The target is the TNF receptor-associated factor 6-like protein of Dermacentor.

Target sequence: MQATTYTLEGFKCPFVNGRPITFEQPLPSVCVCVNCEVFAADAALLPCRHTLCGRCLKDACDGHSSEHRPPSGWCPLDGEYFVDEEVVDVYFPLEHLMALPVHCFHAGLGCTLDGVLGDLQDHLQECLFGTRAFVLTTRCL

Starting nanobody, numbered sequentially rather than by an antibody scheme: QVQLQESGGGLVQPGGSLRLSCAASGSISDFFSMGWYRQPPGKQREWVATIDDEGDTSYADSVKGRFAISRDNAKNTVYLQMNDLKPEDTAVYYCNAFDVDDISWGQGTQVTVSS

Folding the sequences together gives this model.
């Protein structure tokens, strides 16, 4: 199977956001921002069928909004116009993410963790391949 | 493309129950996720519940303990059992399904909770 690495954004779990996580299988592309490539917990599906994370959606609208007009904008990939009413939010639950099989952050050093994302935080406290400078301060769930 | 058709909506009194069905025109066994969203009057569509291909479920906080999502792969159908309905649950309910490359939506079914 083809392991794929994603940077996650918008999950209510500080441990997972903003760091590369390698999943043993690909994740749904409908949750992947076409502009910055993060896997977003709340993704905005445009009428052109491309998806933006919240930050990239806001950026796509900022040059064309007025103080009296809700967001409208253009897809950063294909330039197609959209208005707020055409955007559909797609949600990926944290609970489903935490059950997915992942590699340890130290797999490149030989760690063979065979577990799910929800186990990774506890594993990293004891991982023999990691540095002692790795500190986990917040538990998720 | 898989086509999705919702049914089971209607008018119900507060505290009542409804069961929504989402029938697929093809196999649902390969979808990563199937779920229910709703659009209250004058508001954006919001997530309600999701069931993954292993049968694990997740719910929005506003419906936990009252709604139950389930699936029957042999019938290519996803269900939403809605109990203890409140006026705030009034909305058009949409079924969806997605896999790695694709997302499908139903046309929606109206649920109205009113005395």
């Amino acid at each position: 199977m083809q392991a794929t690495t994603y940077t996650l954004e918008g999950f209510k779990c500080p441990f997972v956001n903003g760091r590369p996580i390698t999943f043993e299988q690909p994740l749904p592309s409908v949750c992947v921002c076409v502009n910055c490539e993060v896997f977003a917990a709340d993704a905005a599906l445009l009428p052109c069928r491309h998806t933006l994370c919240g930050r990239c959606l806001k950026d796509a609208c900022d040059g064309h909004s007025s103080e009296h007009r809700p967001p409208s904008g253009w897809c950063p990939l294909d330039g197609e116009y959209f208005v707020d009413e055409e955007v559909v939010d797609v949600y990926f639950p944290l609970e489903h993410l935490m059950a997915l099989p992942v590699h340890c952050f130290h797999a490149g050093l030989g760690c063979t963790l065979d577990g799910v994302l929800g186990d990774l935080q506890d594993h990293l406290q004891e991982c023999l391949f990691g540095t002692r400078a790795f500190v986990l301060t917040t538990r998720c769930l | 493309q898989v086509q999705l058709q919702e049914s089971g909506g209607g008018l119900v009194q507060p505290g009542g129950s409804l069961r929504l069905s989402c029938a697929a025109s093809g196999s649902i066994s390969d979808f990563f996720s199937m779920g229910w969203y709703r659009q209250p009057p004058g508001k954006q569509r919001e997530w309600v519940a999701t069931i993954d291909d292993e049968g694990d479920t997740s719910y929005a906080d506003s419906v936990k303990g009252r709604f139950a999502i389930s699936r029957d792969n042999a019938k290519n159908t996803v269900y939403l059992q809605m109990n203890d309905l409140k006026p705030e649950d009034t909305a058009v309910y949409y079924c969806n399904a997605f896999d790695v490359d694709d997302i499908s939506w139903g046309q929606g079914t109206q649920v109205t909770v009113s005395s």

All structures and binding outcomes here are computed predictions, not measurements.

## Position 57: T to N

For the variant with T to N at position 57, in CDR2, we'd expect weaker binding than the starting design's. Neither nanobody can be placed reliably on the target, so contacts cannot explain the drop. The starting sequence remains the working design.

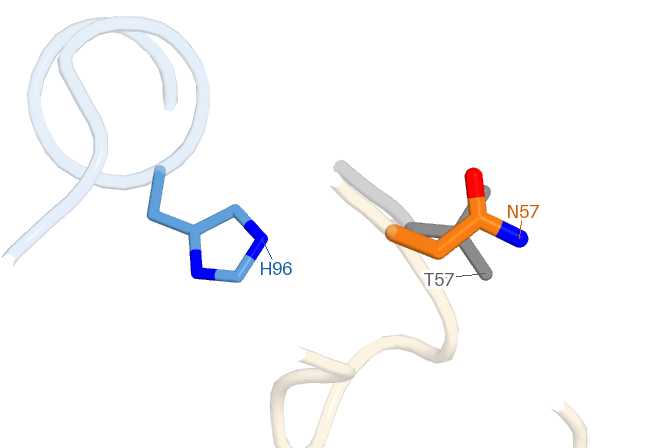
T to N at position 57 near target H96, with the old side chain gray, the new one orange and the target blue. These views use one predicted model apiece and draw its polar contacts as dashes; the discussion ignores those that don't recur across predictions.

## Position 32: F to L

Following a swap of F to L at position 32, in CDR1, predicted binding is reduced. The side chain stays hydrophobic but gives up its aromatic ring. With no dependable pose before or after, we can only suspect that the ring matters.

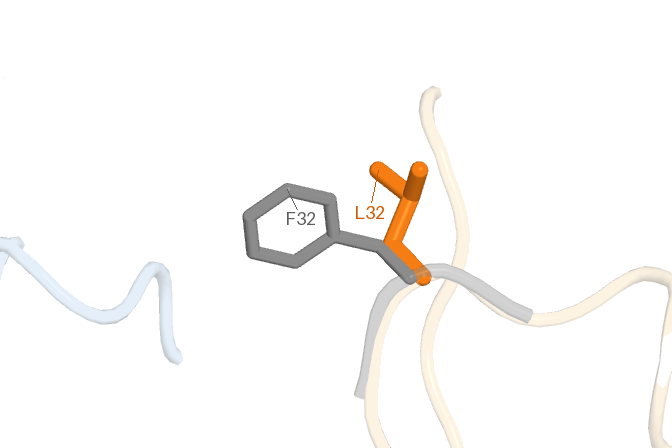
F to L at position 32, with the old binder laid onto the new pose and no target residue near enough to draw.

## Position 32: F to Q

For binding to the target, F to Q at position 32 is predicted to be detrimental. The pose is again uncertain. Since both an aliphatic and a polar replacement fall short, this position may prefer a large aromatic residue, and F32 stays.

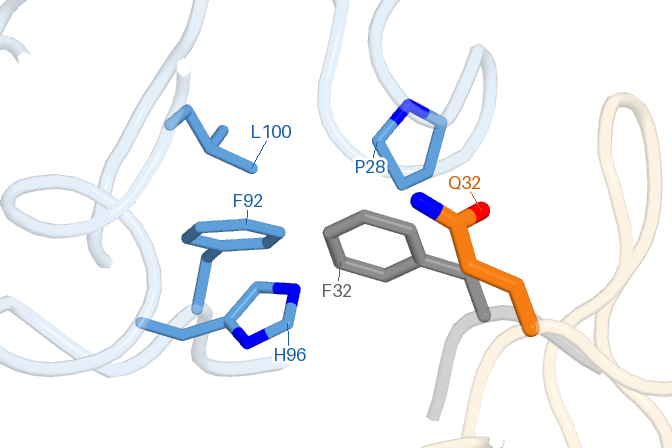
F to Q at position 32, with target P28, F92, H96 and L100.

## Position 99: D to E

With D to E at position 99, in CDR3, the modelled association with the target seems to improve. The swap keeps the negative charge and lengthens the side chain by one carbon. A credible pose now emerges, but E99 only grazes target P28, so its own contacts do not explain the gain. E99 joins the working design.

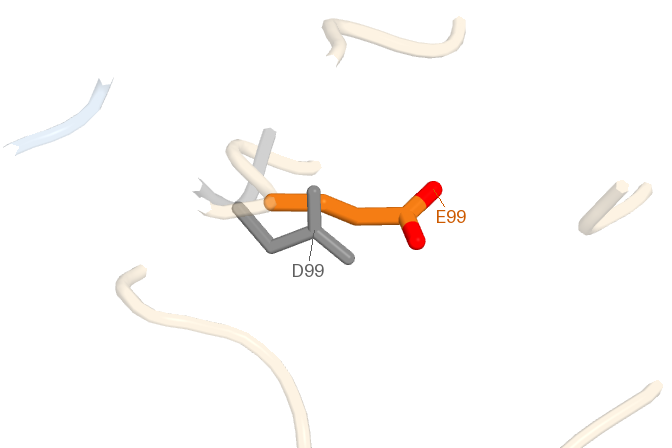
D to E at position 99, with no target residue close enough to show.

## Position 103: I to W

For the variant with I to W at position 103, in CDR3, we'd expect weaker binding than the working design's. I103 rests against target V30 and hydrogen-bonds through its backbone to target R49. With W, the nanobody no longer has a clear placement, which suggests that the interface as it stands does not readily accommodate the larger ring. I103 is kept.

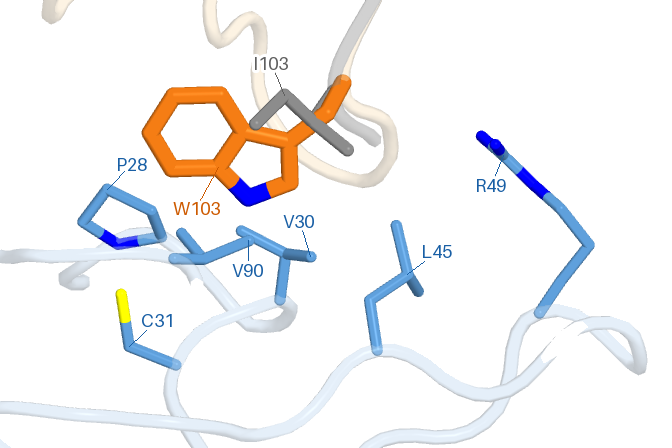
I to W at position 103, laid onto the earlier design's pose, near target V30, L45, R49 and V90.

## Position 33: S to F

Following S to F at position 33, in CDR1, predicted binding is greatly enhanced. The small, polar S33 has no consistent partner, whereas F33 packs against target F92, P93 and H96. All three offer rings for an aromatic side chain to lie against, a likely source of the gain.

Other contacts shift too. Binder R45 now meets target V88, and binder D52 and S58 both hydrogen-bond to target H96. The bonds from the backbone of binder D56 to target H96 and from binder S58 to target E95 disappear. F33 is carried forward alongside E99.

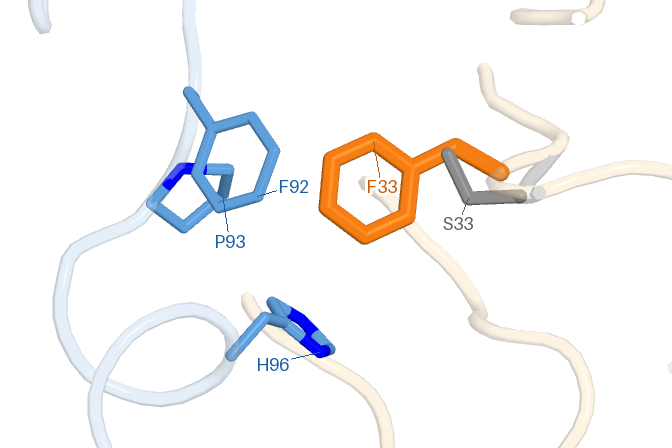
S to F at position 33, with target F92, P93 and H96.

## Position 58: S to A

For binding, S to A at position 58, in CDR2, is computed to be detrimental. A58 still touches target P93, E95 and H96, but without a hydroxyl it loses the hydrogen bond to H96. Binder R45 also parts from target V88. The hydroxyl appears to supply something that packing alone cannot, and S58 stays.

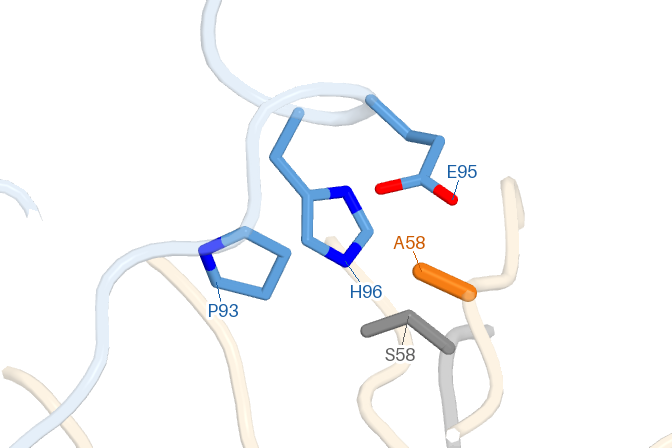
S to A at position 58, beside target P93, E95 and H96.

## Position 98: F to N

For the variant with F to N at position 98, in CDR3, we'd expect far weaker binding than the working design's. F98 lies against target P28 and V30, while the variant has no trustworthy pose. A polar amide is probably a poor match for these nonpolar side chains, which cannot replace its hydrogen bonds to water. The swap is dropped.

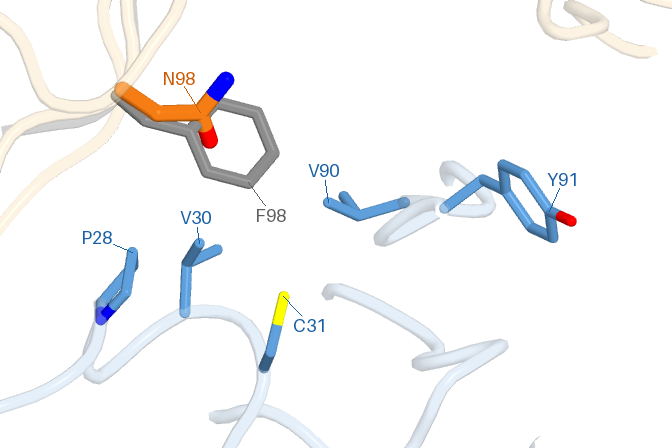
F to N at position 98, with target P28, V30, C31, V90 and Y91.

## Position 50: T to G

Following T to G at position 50, in CDR2, predicted binding is sharply reduced. T50 packs against target H96, which G, lacking a side chain, hardly reaches. Binder F98 gains contact with target V90, but binder F32 leaves target F92 and binder I103 loses its backbone bond to target R49. T50 may therefore help seat the wider interface, and it is retained.

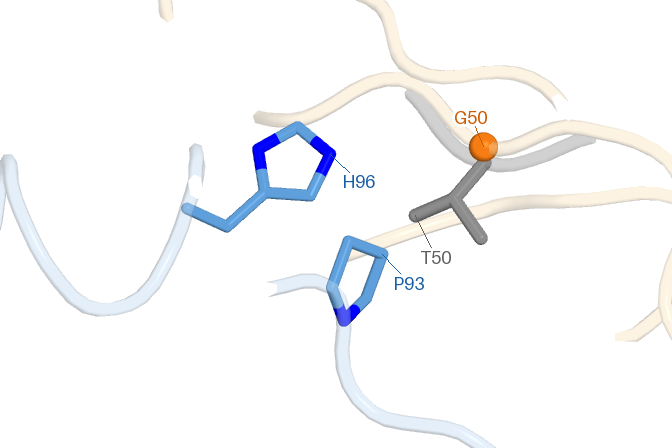
T to G at position 50, near target P93 and H96.

## Position 52: D to S

For binding to the target, D to S at position 52, in CDR2, is predicted to be highly detrimental. D52 both packs against target H96 and hydrogen-bonds to it, whereas S52 only brushes it. Binder S58 also switches its hydrogen bond from target H96 to E95, and binder F32 loses target L27. S is probably too short to stand in for the carboxylate, so D52 stays.

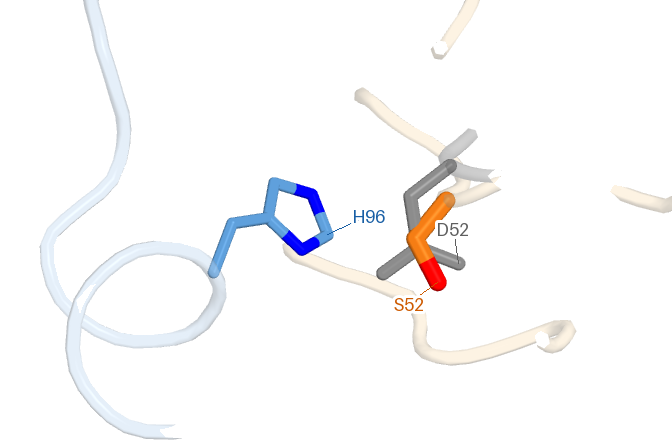
D to S at position 52, with target H96.

## Position 101: D to R

With D to R at position 101, in CDR3, the modelled association seems to deteriorate badly. D101 makes only glancing contact with target S29. R101 lies against target Y91, but the nanobody as a whole sits differently. The reversed charge or extra length may disfavor the earlier arrangement, so even a residue with little contact can be costly to change. D101 remains.

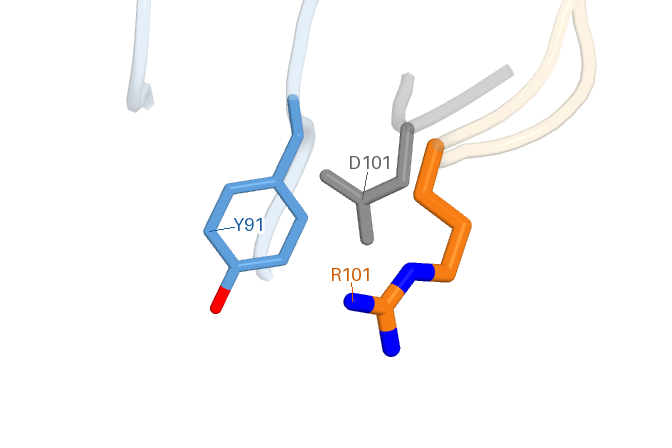
D to R at position 101 beside target Y91, with the old binder laid onto the new pose.

## Position 52: D to P

For the variant with D to P at position 52, we'd expect much weaker binding than the working design's. P52 still packs against target H96 but cannot hydrogen-bond to it, and binder F33 loses contact with target P93. This again points to the value of the polar bond, although P may also distort the loop. The working design is unchanged.

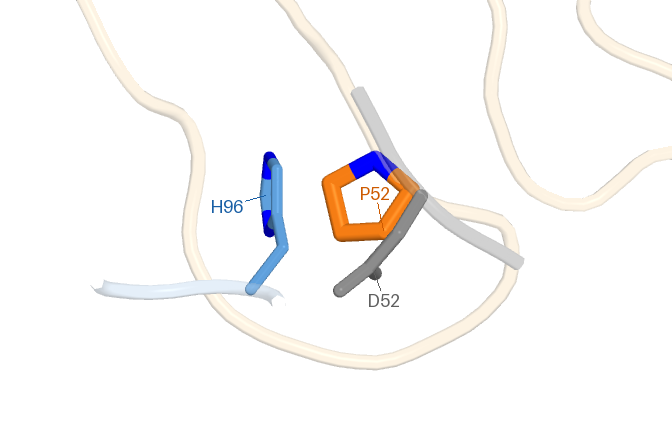
D to P at position 52, next to target H96.

## Position 103: I to D

Following I to D at position 103, predicted binding is greatly reduced. An acid might look like a good partner for target R49, but I103 bonds to that residue through its backbone and packs against the nonpolar target V30. The variant has no reliable pose, plausibly because a charge is costly to bury there. I103 stays.

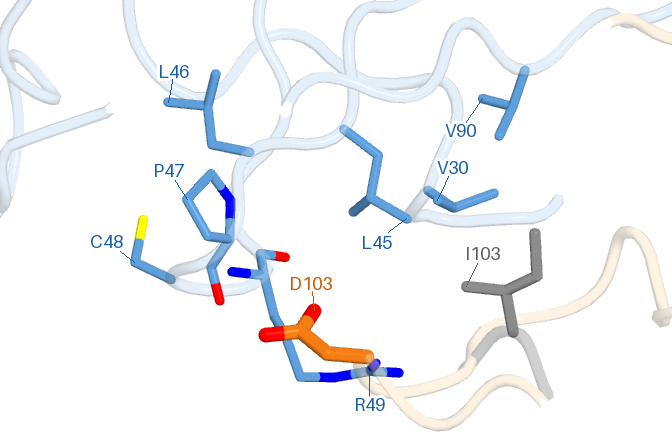
D in place of I at position 103, laid onto the earlier design's pose, near target V30, L45, R49 and V90.

## Position 52: D to Y

For binding, D to Y at position 52 is computed to be strongly detrimental. Where D52 holds target H96 by a hydrogen bond and close packing, Y52 leaves the nanobody without a convincing placement. Small, rigid and aromatic replacements all fare far worse, suggesting that the short carboxylate suits H96 particularly well. D52 is retained.

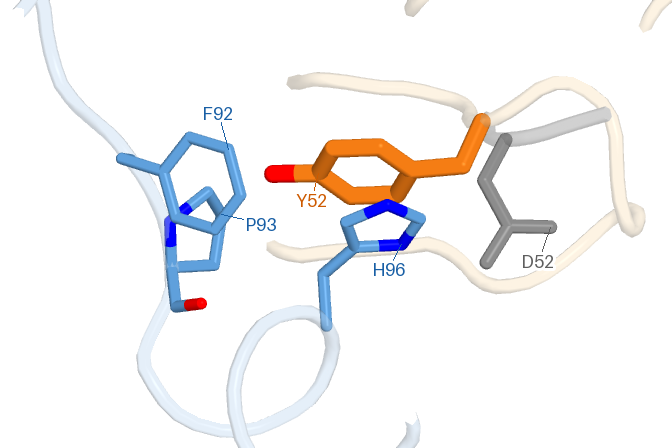
D to Y at position 52, with target F92, P93 and H96.

## Position 98: F to I

With I replacing F at position 98, the modelled association seems to improve. I98 keeps the contact with target P28 and gives up target V30, while binder I103 gains packing against target V90. Set beside the N variant, this suggests that the position needs hydrophobic character rather than a ring, and that a smaller side chain may let CDR3 settle better. I98 enters the working design.

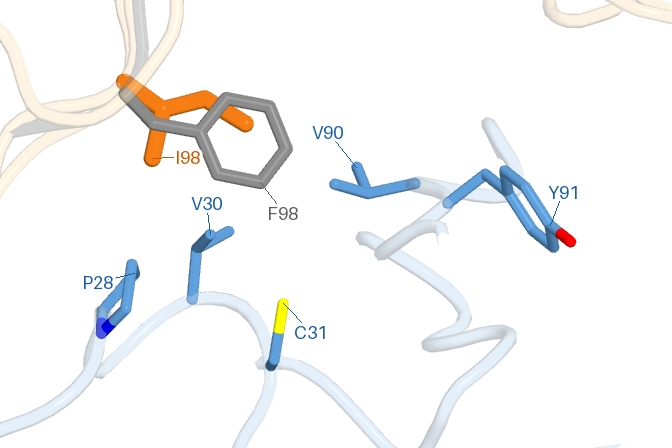
F to I at position 98, among target P28, V30, C31, V90 and Y91.

## Position 103: I to W in a new background

For I to W at position 103, now with F33 and I98 in the binder, we'd expect binding on par with the working design's. W103 keeps the contact with target V30 and adds packing against target L45 and R49, but loses target V90 and the backbone bond to R49. The gains and losses seem to cancel, so I103 stays. The same swap is unfavorable in the earlier background, a reminder that an outcome depends on the rest of the binder.

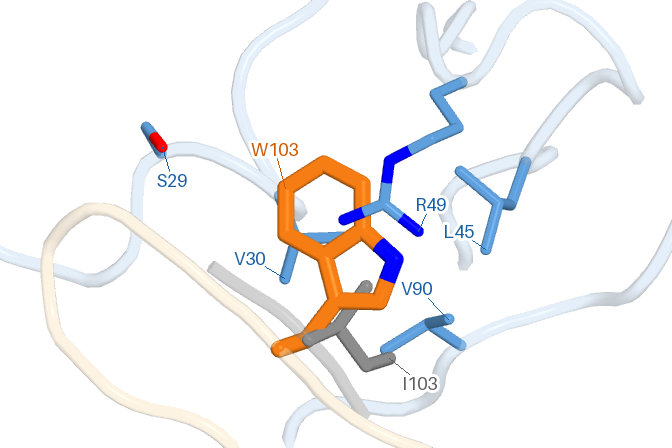
I to W at position 103, with target S29, V30, L45, R49 and V90.

## Position 100: V to Q

Following V to Q at position 100, in CDR3, predicted binding is reduced. V100 hydrogen-bonds to target S29 through its backbone. Q100 preserves that bonding, adds packing against target P26 and bonds to the backbone of target L27. These extra contacts do not account for the decline, though ordering and desolvating a flexible polar side chain may cost more than they return. V100 is kept.

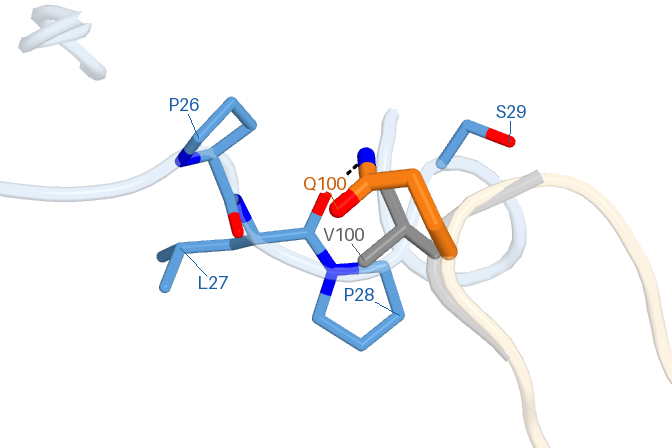
V to Q at position 100, alongside target P26, L27, P28 and S29.

## Position 58: S to R

For binding to the target, S to R at position 58 is predicted to be severely detrimental. S58 fits against target P93 and E95 and hydrogen-bonds to target H96. R could in principle pair with E95, yet the variant has no well-defined pose. Together with the A variant, this suggests a need for both small size and a hydrogen-bonding group. S58 stays.

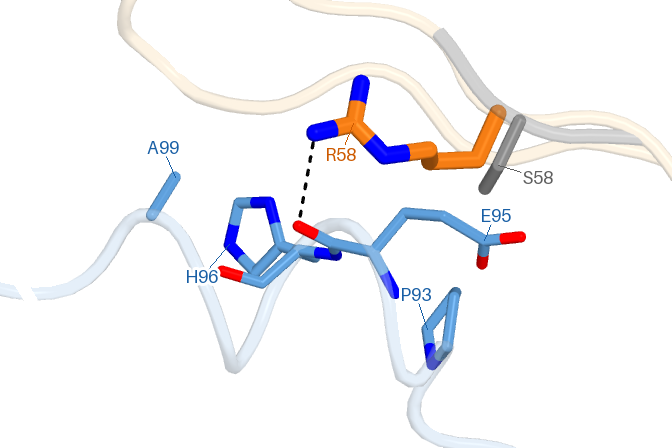
S to R at position 58, with target P93, E95, H96 and A99.

## What this target wants

The best design overall carries S to F at position 33, F to I at position 98 and D to E at position 99. It has a confidently modelled interface and is predicted to bind far better than the start.

Final sequence: QVQLQESGGGLVQPGGSLRLSCAASGSISDFFFMGWYRQPPGKQREWVATIDDEGDTSYADSVKGRFAISRDNAKNTVYLQMNDLKPEDTAVYYCNAIEVDDISWGQGTQVTVSS

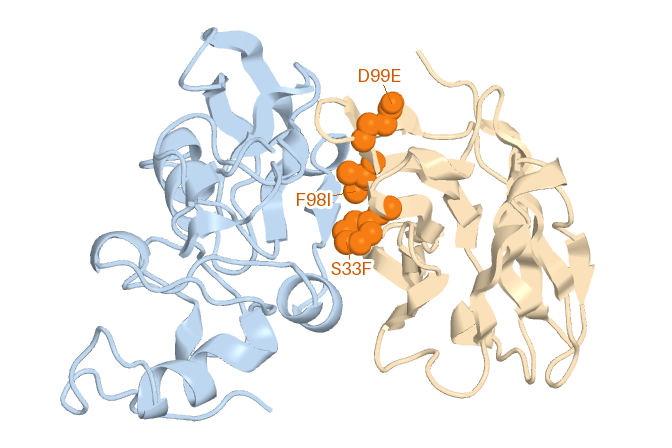
The whole final complex, with the target pale blue, the binder pale orange and the side chains that differ from the start as orange spheres.

The predictions favor aromatic residues in CDR1, with F32 against target L27, P28, F92 and L100, and F33 against target F92, P93 and H96. In CDR2 they favor compact polar residues: D52 and S58 hydrogen-bond to target H96, while T50 now rests on target P93.

In CDR3, the preference is for medium-sized hydrophobic side chains, with I98 on target P28 and I103 on target V30 and V90. The backbones of binder V100 and I103 bond to target S29 and R49 respectively, and binder D102 forms a salt bridge with R49. E is favored over D at binder position 99, for reasons the contacts leave open.

The framework also takes part, although no variant tests it. Binder Y37 meets target V90 and Y91, binder Q44 bonds to the backbone of target V87, binder W47 covers target Y91 and P93, and binder R45 and W105 lie against target V88.

The predictions argue against losing the hydrogen bonds to target H96, putting bulky residues at binder positions 52 or 58, removing the side chain at 50 or reversing the charge at 101. They also disfavor polar replacements at binder positions 32, 98, 100 and 103, even when the new side chain adds contacts.